A binder at this site has to cover exposed nonpolar side chains on helices while accommodating the acidic, basic and amide groups around them, which are costly to strip of water unless they find a partner. The target is an extracellular solute-binding protein from Saccharibacillus, and the binder is a nanobody. All structures and outcomes here are computed predictions, untested by experiment.

Target sequence: MKRKKMGIWMLLIASILMLAGCGKEDGVLIFMSDKASSSREGIDVIQEKLNADVPDLKAEFNYSPMFDLQKVLVEYAAGGNSIVILPEDSIKIYGKDGAHVVLDDYFDQADYPDGVFESGVLKDGDRDATLEKHLFGIPVKDMKMFQDAGYTPDGMLACVLINAPDKDAAIKVLQKLAEG

Starting nanobody sequence: QVQLVESGGGLVQAGGSLRLSCAASGSDFILVFMGWYRQAPGKQRELVAAITSDGSTGYADSVKGRFTISRGNAKNTVYLQMNSLSVEDTAVYYCAASSDPLRVVRIYRGTPDYWGQGTQVTVSS

In silico complex, binder last:
Amino acid sequence: MKRKKMGIWMLLIASILMLAGCGKEDGVLIFMSDKASSSREGIDVIQEKLNADVPDLKAEFNYSPMFDLQKVLVEYAAGGNSIVILPEDSIKIYGKDGAHVVLDDYFDQADYPDGVFESGVLKDGDRDATLEKHLFGIPVKDMKMFQDAGYTPDGMLACVLINAPDKDAAIKVLQKLAEG
Amino acid sequence: QVQLVESGGGLVQAGGSLRLSCAASGSDFILVFMGWYRQAPGKQRELVAAITSDGSTGYADSVKGRFTISRGNAKNTVYLQMNSLSVEDTAVYYCAASSDPLRVVRIYRGTPDYWGQGTQVTVSS
């Protein structure tokens, strides 16, 4: 009886492990790092609002209180983040490699003129990006949820990463952040 | 030319551990990015763990908490400690390196500047 019970438990454990899909339940991870002083309280308010309004998207802030260029590198390359919220100069540097999704189809450029700039677009199969002018990021200062939380740091952009696990979910979170 | 040599692969039972090593030769400077990619049968090669020259690390979600990347004492040497291994970790593991930190998409898409030849890791149930 002991061997049969162990075999049943091993089969149940293996079945549970096979049902736990890789990366599909990770949610929408948001890496944010600010060069200036920031409000942890403001981020907590926004996080609470996301949990209440769009719980199915499992949006989660990963806030880094100290900006570090090599930390930013590994957060882009690791493949776990969907959205980055970073200083504009960092966005423009990494954007030349085509790291950010073109947002033209999801937002009105007229609402976000400071998010429109020349940056890299990487097309399927291409090794190198080509420079094009599009809406690539939403300025934090123009985002309703940040405004309502009293936390609108200047010179910050929110972008969707081309390696986001679920780009559609990432865009929905970004729309929620921007529109309230 | 930069050459990467991996070691430490092999056969291990589920729940076990392995430690992979990678040493770069042919570089007079510290490589800004070093990392481990893996390719399981029938899957695309994926970035598993990354480390920069200042010691910043990043991990794929599937390995967080189980795998640890670290730098060795020797210049341009990295290790991947792999704990709590499961059958899903079975793959060829490749060491990789890049000298340009601003090419993050190339690192993500599995086109870094330099590759090792790969080492097989097999996890048996």
């Amino acid at each position: 009886m002991k061997r049969k019970k162990m075999g049943i438990w091993m089969l149940l454990i293996a079945s549970i492990l096979m049902l736990a899909g890789c990366g599909k339940e990770d949610g929408v991870l948001i890496f944010m790092s600010d060069k200036a002083s920031s409000s942890r309280e403001g981020i907590d308010v926004i996080q609470e609002k996301l949990n209440a309004d769009v719980p199915d998207l499992k949006a989660e802030f990963n806030y880094s209180p100290m900006f570090d260029l090599q930390k930013v590198l590994v957060e882009y390359a690791a493949g776990g983040n969907s959205i980055v919220i970073l200083p504009e100069d960092s966005i423009k540097i990494y954007g030349k490699d085509g790291a950010h999704v073109v947002l033209d189809d999801y937002f009105d450029q007229a609402d976000y003129p400071d998010g429109v700039f020349e940056s890299g677009v990487l097309k399927d199969g291409d090794r190198d990006a080509t420079l094009e002018k599009h809406l690539f990021g939403i300025p934090v200062k123009d985002m309703k949820m940040f405004q309502d939380a009293g936390y609108t740091p200047d010179g910050m952009l929110a972008c969707v990463l081309i390696n986001a696990p679920d780009k559609d979910a990432a865009i929905k979170v970004l729309q929620k952040l921007a529109e309230g | 030319q930069v050459q990467l040599v991996e070691s430490g692969g092999g056969l291990v039972q589920a729940g076990g551990s392995l430690r992979l090593s990678c040493a770069a030769s042919g570089s007079d400077f510290i490589l800004v990015f070093m990392g481990w990619y893996r390719q399981a049968p029938g899957k695309q090669r994926e970035l598993v763990a990354a480390i920069t020259s200042d010691g910043s690390t990043g991990y794929a979600d599937s390995v967080k908490g189980r795998f640890t990347i670290s730098r060795g004492n020797a210049k341009n040497t990295v290790y991947l400690q792999m704990n709590s291994l499961s059958v899903e970790d079975t793959a060829v593991y490749y060491c990789a390196a890049s000298s340009d930190p601003l090419r993050v998409v190339r690192i993500y898409r599995g086109t870094p500047d330099y590759w090792g030849q790969g080492t097989q890791v097999t996890v048996s149930s």

Residues are numbered sequentially along each chain, rather than by an antibody scheme. Every mutation is in the nanobody. Each variant is made from, and compared with, the reference, meaning the best design so far, which at first is the starting nanobody.

V105L lengthens a CDR3 valine that rests against target D97, A99 and I162 and makes a backbone hydrogen bond to D97. Predicted affinity decreases, so valine stays. The variant cannot be placed reliably on the target, leaving no contacts to interpret. One possibility is that the space suits valine's compact shape better than a longer side chain.

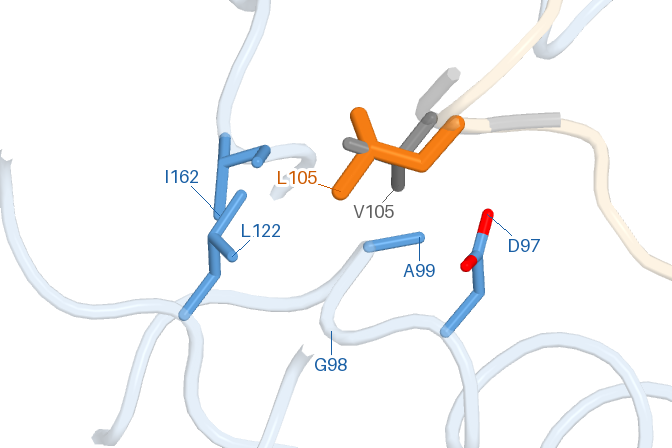
V105L near target D97, A99 and I162, with the old side chain in gray, the new one in orange and target residues in blue. Here and below, any dashes link polar atoms that lie close in one sampled model; only those that persist from model to model count as bonds in the text.

R106E reverses the charge of a CDR3 arginine lying against target R127, which is also positive. Predicted binding is about the same, and the reference is unchanged. The glutamate finds no lasting partner on the target. Any relief from repulsion may be offset by the lost packing.

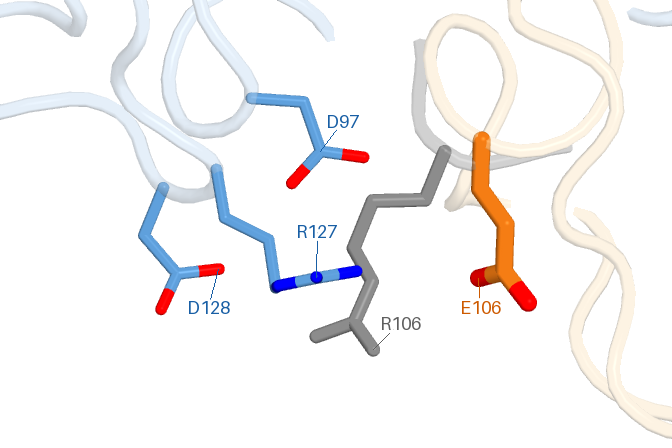
R106E beside target D97, R127 and D128.

In the same loop, R103H replaces an arginine that forms salt bridges with target D97 and D128. The variant is level with the reference by the score, and arginine is retained. Histidine only grazes D97. The contacts do not explain why losing the bridges costs so little, although exposed ion pairs often gain little over contact with water.

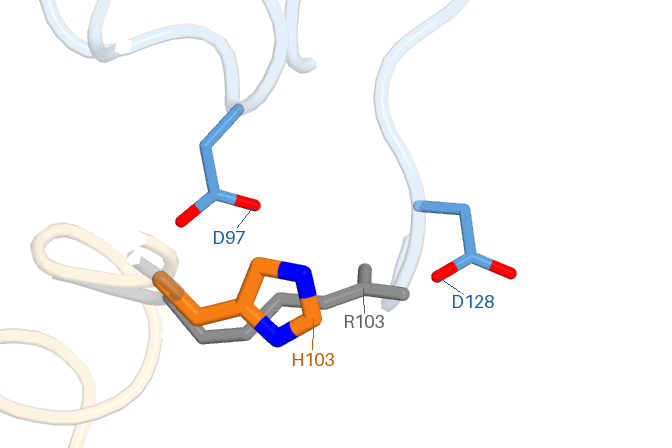
R103H with target D97 and D128.

Y108I exchanges a CDR3 tyrosine that leans on target N163 for a smaller, branched hydrocarbon. Predicted affinity increases, and this variant becomes the reference. Isoleucine keeps the N163 contact and also meets target Y76 and A77, while binder T52 loses its contact with target L73. The likely gain is a closer nonpolar fit against the helix than the flat ring allows.

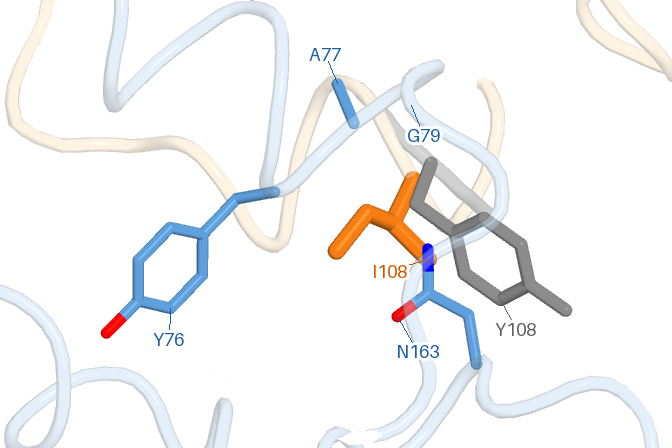
Y108I among target Y76, A77 and N163.

S53T adds a methyl group to a CDR2 serine that hydrogen-bonds to target Q70 through both backbone and side chain. Predicted affinity holds steady, so serine remains. Threonine makes the same bonds, while binder L47 slips away from target A78. The extra methyl appears to be tolerated without contributing anything.

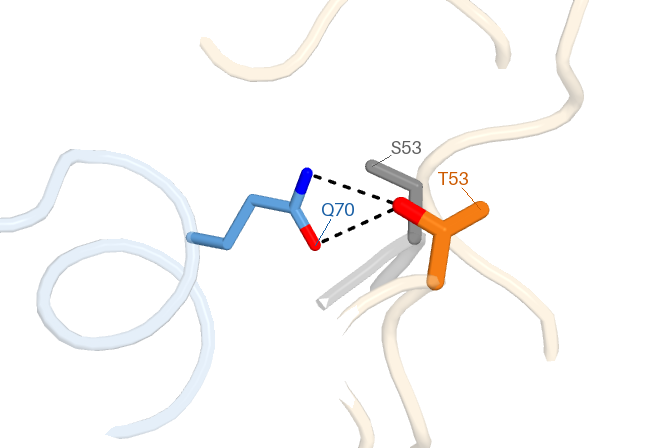
S53T next to target Q70.

G58Y puts a large aromatic ring on a CDR2 glycine that just brushes target V74 and A78. Predicted binding is far weaker, and the mutation is dropped. No dependable bound arrangement emerges. A plausible reading is that the target passes too close here to leave room for a ring.

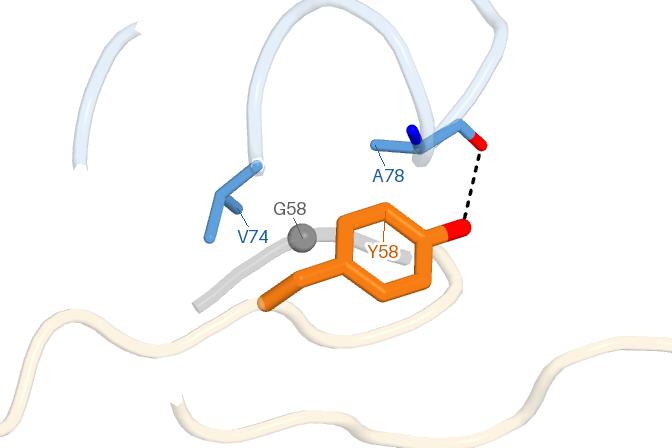
G58Y alongside target V74 and A78.

G58E gives that same glycine, at the edge of target V74 and A78, a flexible acidic side chain. This variant badly underperforms in silico, and glycine stays. Again the bound position is uncertain. Because such different side chains fare alike, the position probably needs glycine's small size or its backbone freedom. Sparse contact need not mean spare room.

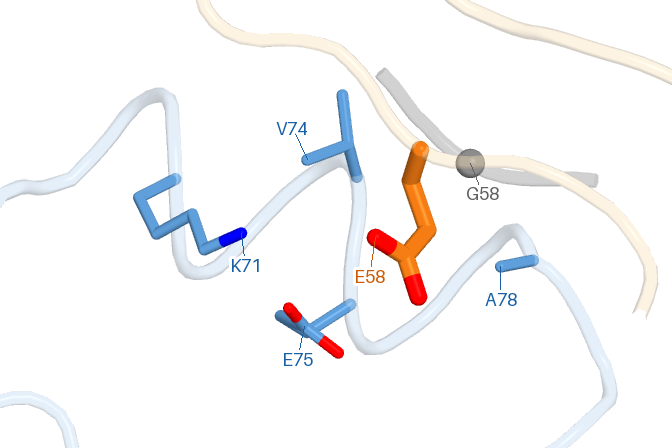
G58E with target K71, V74, E75 and A78.

S56F swaps a small CDR2 serine, in faint contact with target Q70, K71 and V74, for phenylalanine. Predicted binding is much stronger, making this the new reference, with Y108I carried along. The ring lies against target D68, Q70 and K71. Even polar residues have hydrocarbon stretches in their side chains, and the ring probably covers such surface that serine is too short to reach.

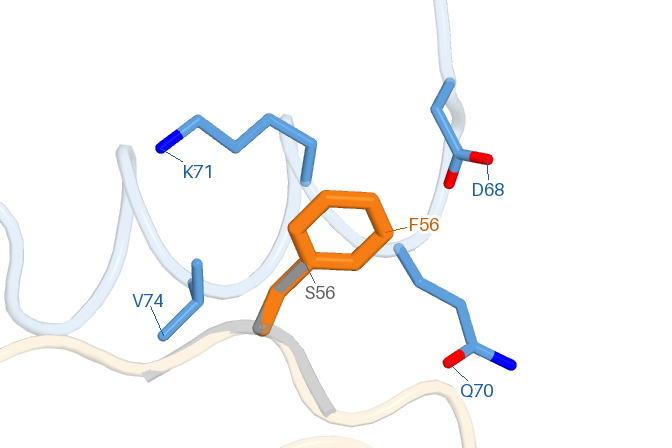
S56F among target D68, Q70, K71 and V74.

P101E replaces a CDR3 proline that skims target L73 and Y94. Predicted affinity hardly moves, and proline is kept. Glutamate settles against target L69 but gains no charged partner. The added contact may be balanced by the cost of a looser backbone or of placing a charge near nonpolar surface.

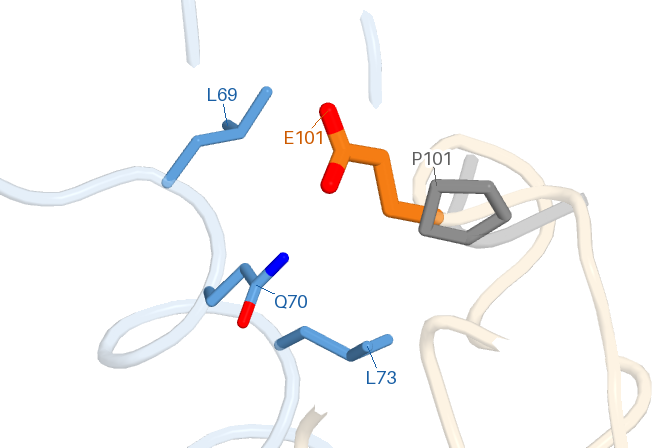
P101E near target L69, Q70 and L73.

S53K brings a long, positive side chain to the CDR2 serine that hydrogen-bonds to target Q70. The variant ties with the reference in silico and is not adopted. The backbone bond survives, the side-chain bond goes, and elsewhere binder K64 forms a salt bridge with target E25. Together with S53T, this suggests that the side chain here matters little, though the new bridge could mask a loss.

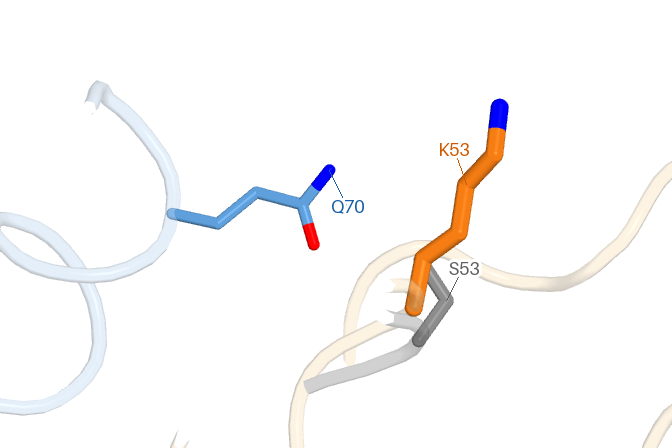
S53K beside target Q70.

L102Y places an aromatic ring where a CDR3 leucine contacts target I93 and Y94. The mutation is predicted to improve binding and joins Y108I and S56F in the reference. Tyrosine keeps those contacts and extends to target L69. Nearby, binder V104 gains a backbone hydrogen bond to target D97 and loses contact with target L73. Broader coverage of the nonpolar patch is a likely reason, perhaps helped by the loop resettling.

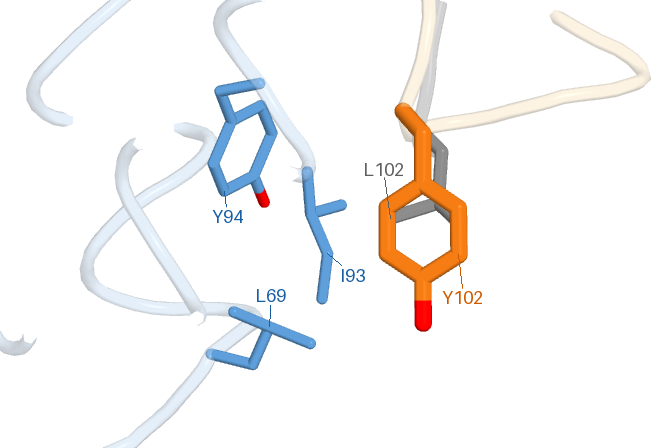
L102Y with target L69, I93 and Y94.

V105H introduces a polar ring at the CDR3 valine that now sits against target D97, G98, A99 and I162, its backbone bonded to D97. Predicted affinity decreases sharply, and valine is retained. Histidine hydrogen-bonds to D97 and touches target L122, but gives up the backbone bond and the G98, A99 and I162 contacts. Gains elsewhere, including a bond from binder R109 to the target D126 backbone, do not compensate. With leucine also disfavored, the site seems to select for compact shape as well as nonpolar character.

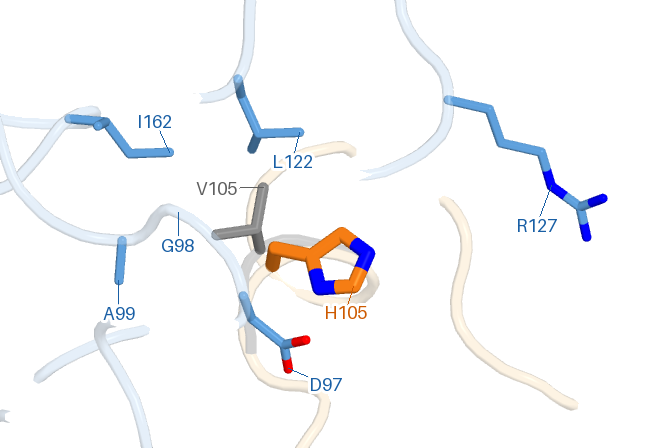
V105H amid target D97, G98, A99, L122 and I162.

Y59S removes the ring from a CDR2 tyrosine that has only glancing contact with target A78. Predicted binding is essentially unchanged, and the reference stands. Serine makes the same marginal contact, which suggests that this position lies at the fringe of the interface, even though it adjoins the sensitive binder G58.

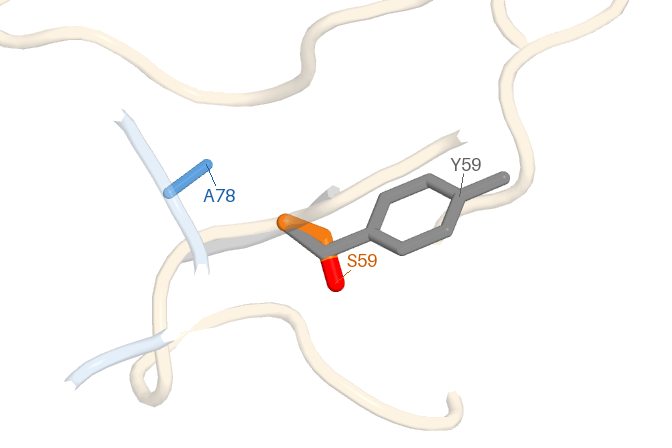
Y59S near target A78.

I108R puts a long, charged side chain in place of the CDR3 isoleucine, which currently contacts target A77 and N163. The variant is inferior by the score, so isoleucine stays. Arginine keeps these contacts and hydrogen-bonds to the target backbone at Y76, A77 and G79. However, binder L47 and V104 lose their packing against target A77, and binder V105 leaves target G98. The new bonds may not repay the cost of dehydrating a charge and shifting its neighbors. Like the original tyrosine, arginine may also be too bulky for a close fit.

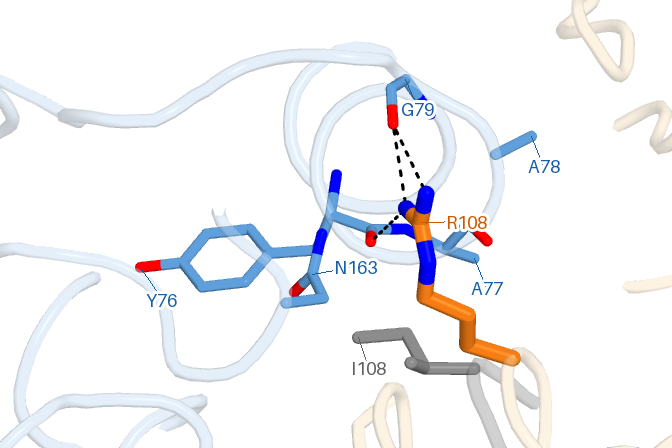
I108R with target Y76, A77, G79 and N163.

I107E makes an acid of the neighboring CDR3 isoleucine, which lightly touches target L73 and A77. It is predicted to impair binding severely and is set aside. Glutamate only grazes A77, and binder I108 loses its hold on that residue, although some packing appears elsewhere. The isoleucine may support the loop's shape, or a charge may be poorly tolerated so near a nonpolar helix face.

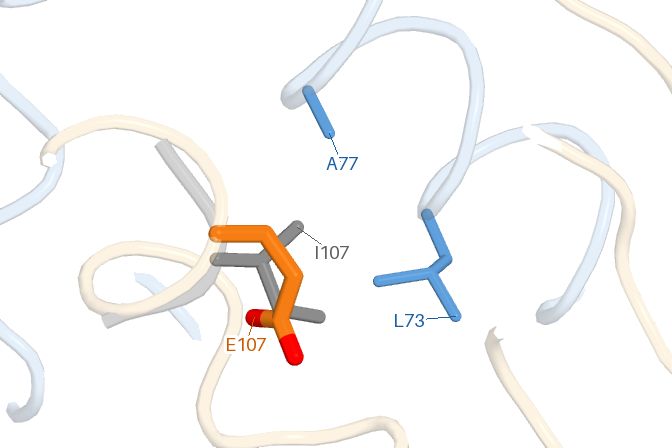
I107E beside target L73 and A77.

F33G deletes the side chain of a CDR1 phenylalanine that only just reaches target L73. Predicted binding is much weaker, so phenylalanine remains. Glycine has no persistent target contact, and CDR3 contacts rearrange: binder V104 moves from target A77 toward L73 and loses its backbone bond to target D97. These effects on another loop suggest that the ring braces CDR3 from within the nanobody.

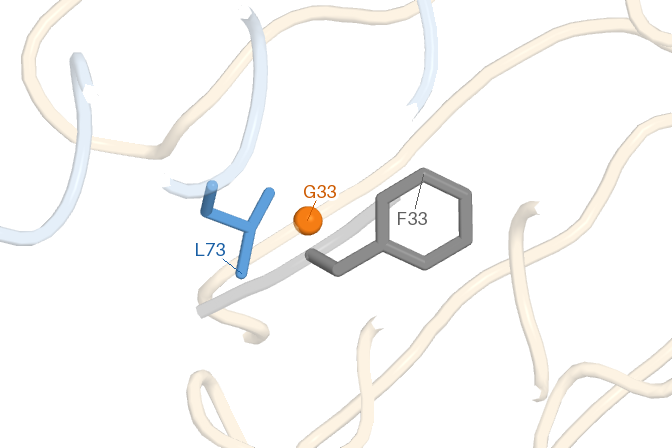
F33G next to target L73.

D54P replaces a CDR2 aspartate that sits near the like-charged target D68, while resting on target Q70 and bonding to it through the backbone. The variant is far inferior by the score, and aspartate is kept. Proline still touches Q70, but the backbone bond disappears, as does the bond from binder T52 to Q70. Proline lacks an amide hydrogen and restricts backbone angles, which probably disrupts this network enough to outweigh any relief from repulsion.

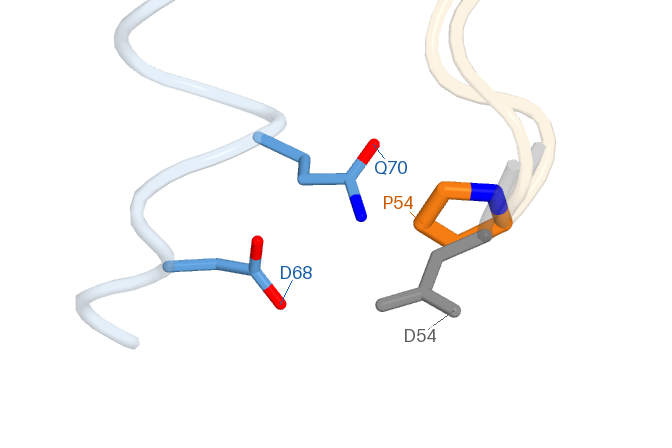
D54P with target D68 and Q70.

R103K keeps the positive charge but shortens the CDR3 arginine, which in this reference forms a salt bridge with target D128. The variant underperforms in silico and is not carried forward. Lysine loses the bridge and only brushes target D97, while binder V104 and V105 lose their backbone bonds to D97. Since histidine gives up the salt bridges without penalty in the starting design, the disturbed backbone bonding is the likelier cause, though the two variants have different references.

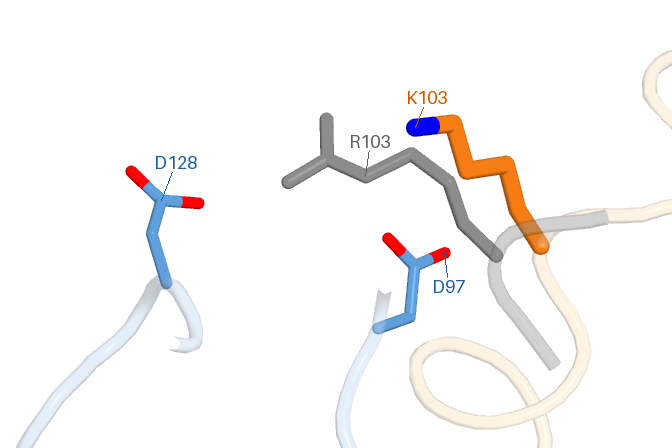
R103K near target D97 and D128.

The best design overall combines S56F, L102Y and Y108I. Its predicted binding is far stronger than that of the starting nanobody, and its interface is modelled with confidence.

Final nanobody sequence: QVQLVESGGGLVQAGGSLRLSCAASGSDFILVFMGWYRQAPGKQRELVAAITSDGFTGYADSVKGRFTISRGNAKNTVYLQMNSLSVEDTAVYYCAASSDPYRVVRIIRGTPDYWGQGTQVTVSS

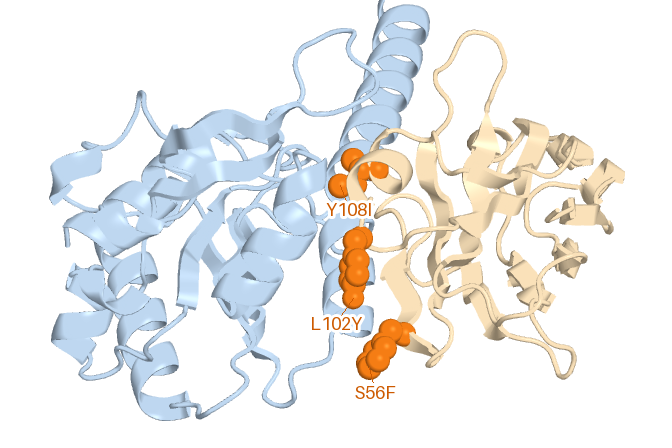
The whole final complex, with the target in pale blue, the nanobody in pale orange and the side chains changed by S56F, L102Y and Y108I as orange spheres.

For this target, the predictions favor a binder that surrounds two polar anchors with well-fitted packing. Binder T52, S53 and D54 hydrogen-bond to target Q70, and binder V104 and V105 make backbone bonds to target D97. Around them, the preferred binder side chains are an aromatic ring at 56 over target D68, Q70, K71 and V74, a tyrosine at 102 across target L69, I93 and Y94, a compact valine at 105 against target A99 and I162, and a branched hydrocarbon at 108 against target A77 and N163. Arginine is preferred to lysine at binder position 103, opposite target D128.

The predictions also favor keeping binder F33, G58 and I107, despite their scant contact with the target. In the binder, they argue against removing the ring at 33, proline at 54, large side chains at 58, enlarging 105, an acid at 107 and arginine at 108. Binder positions 53, 59, 101 and 106 accept the mutations tried with little change in predicted affinity.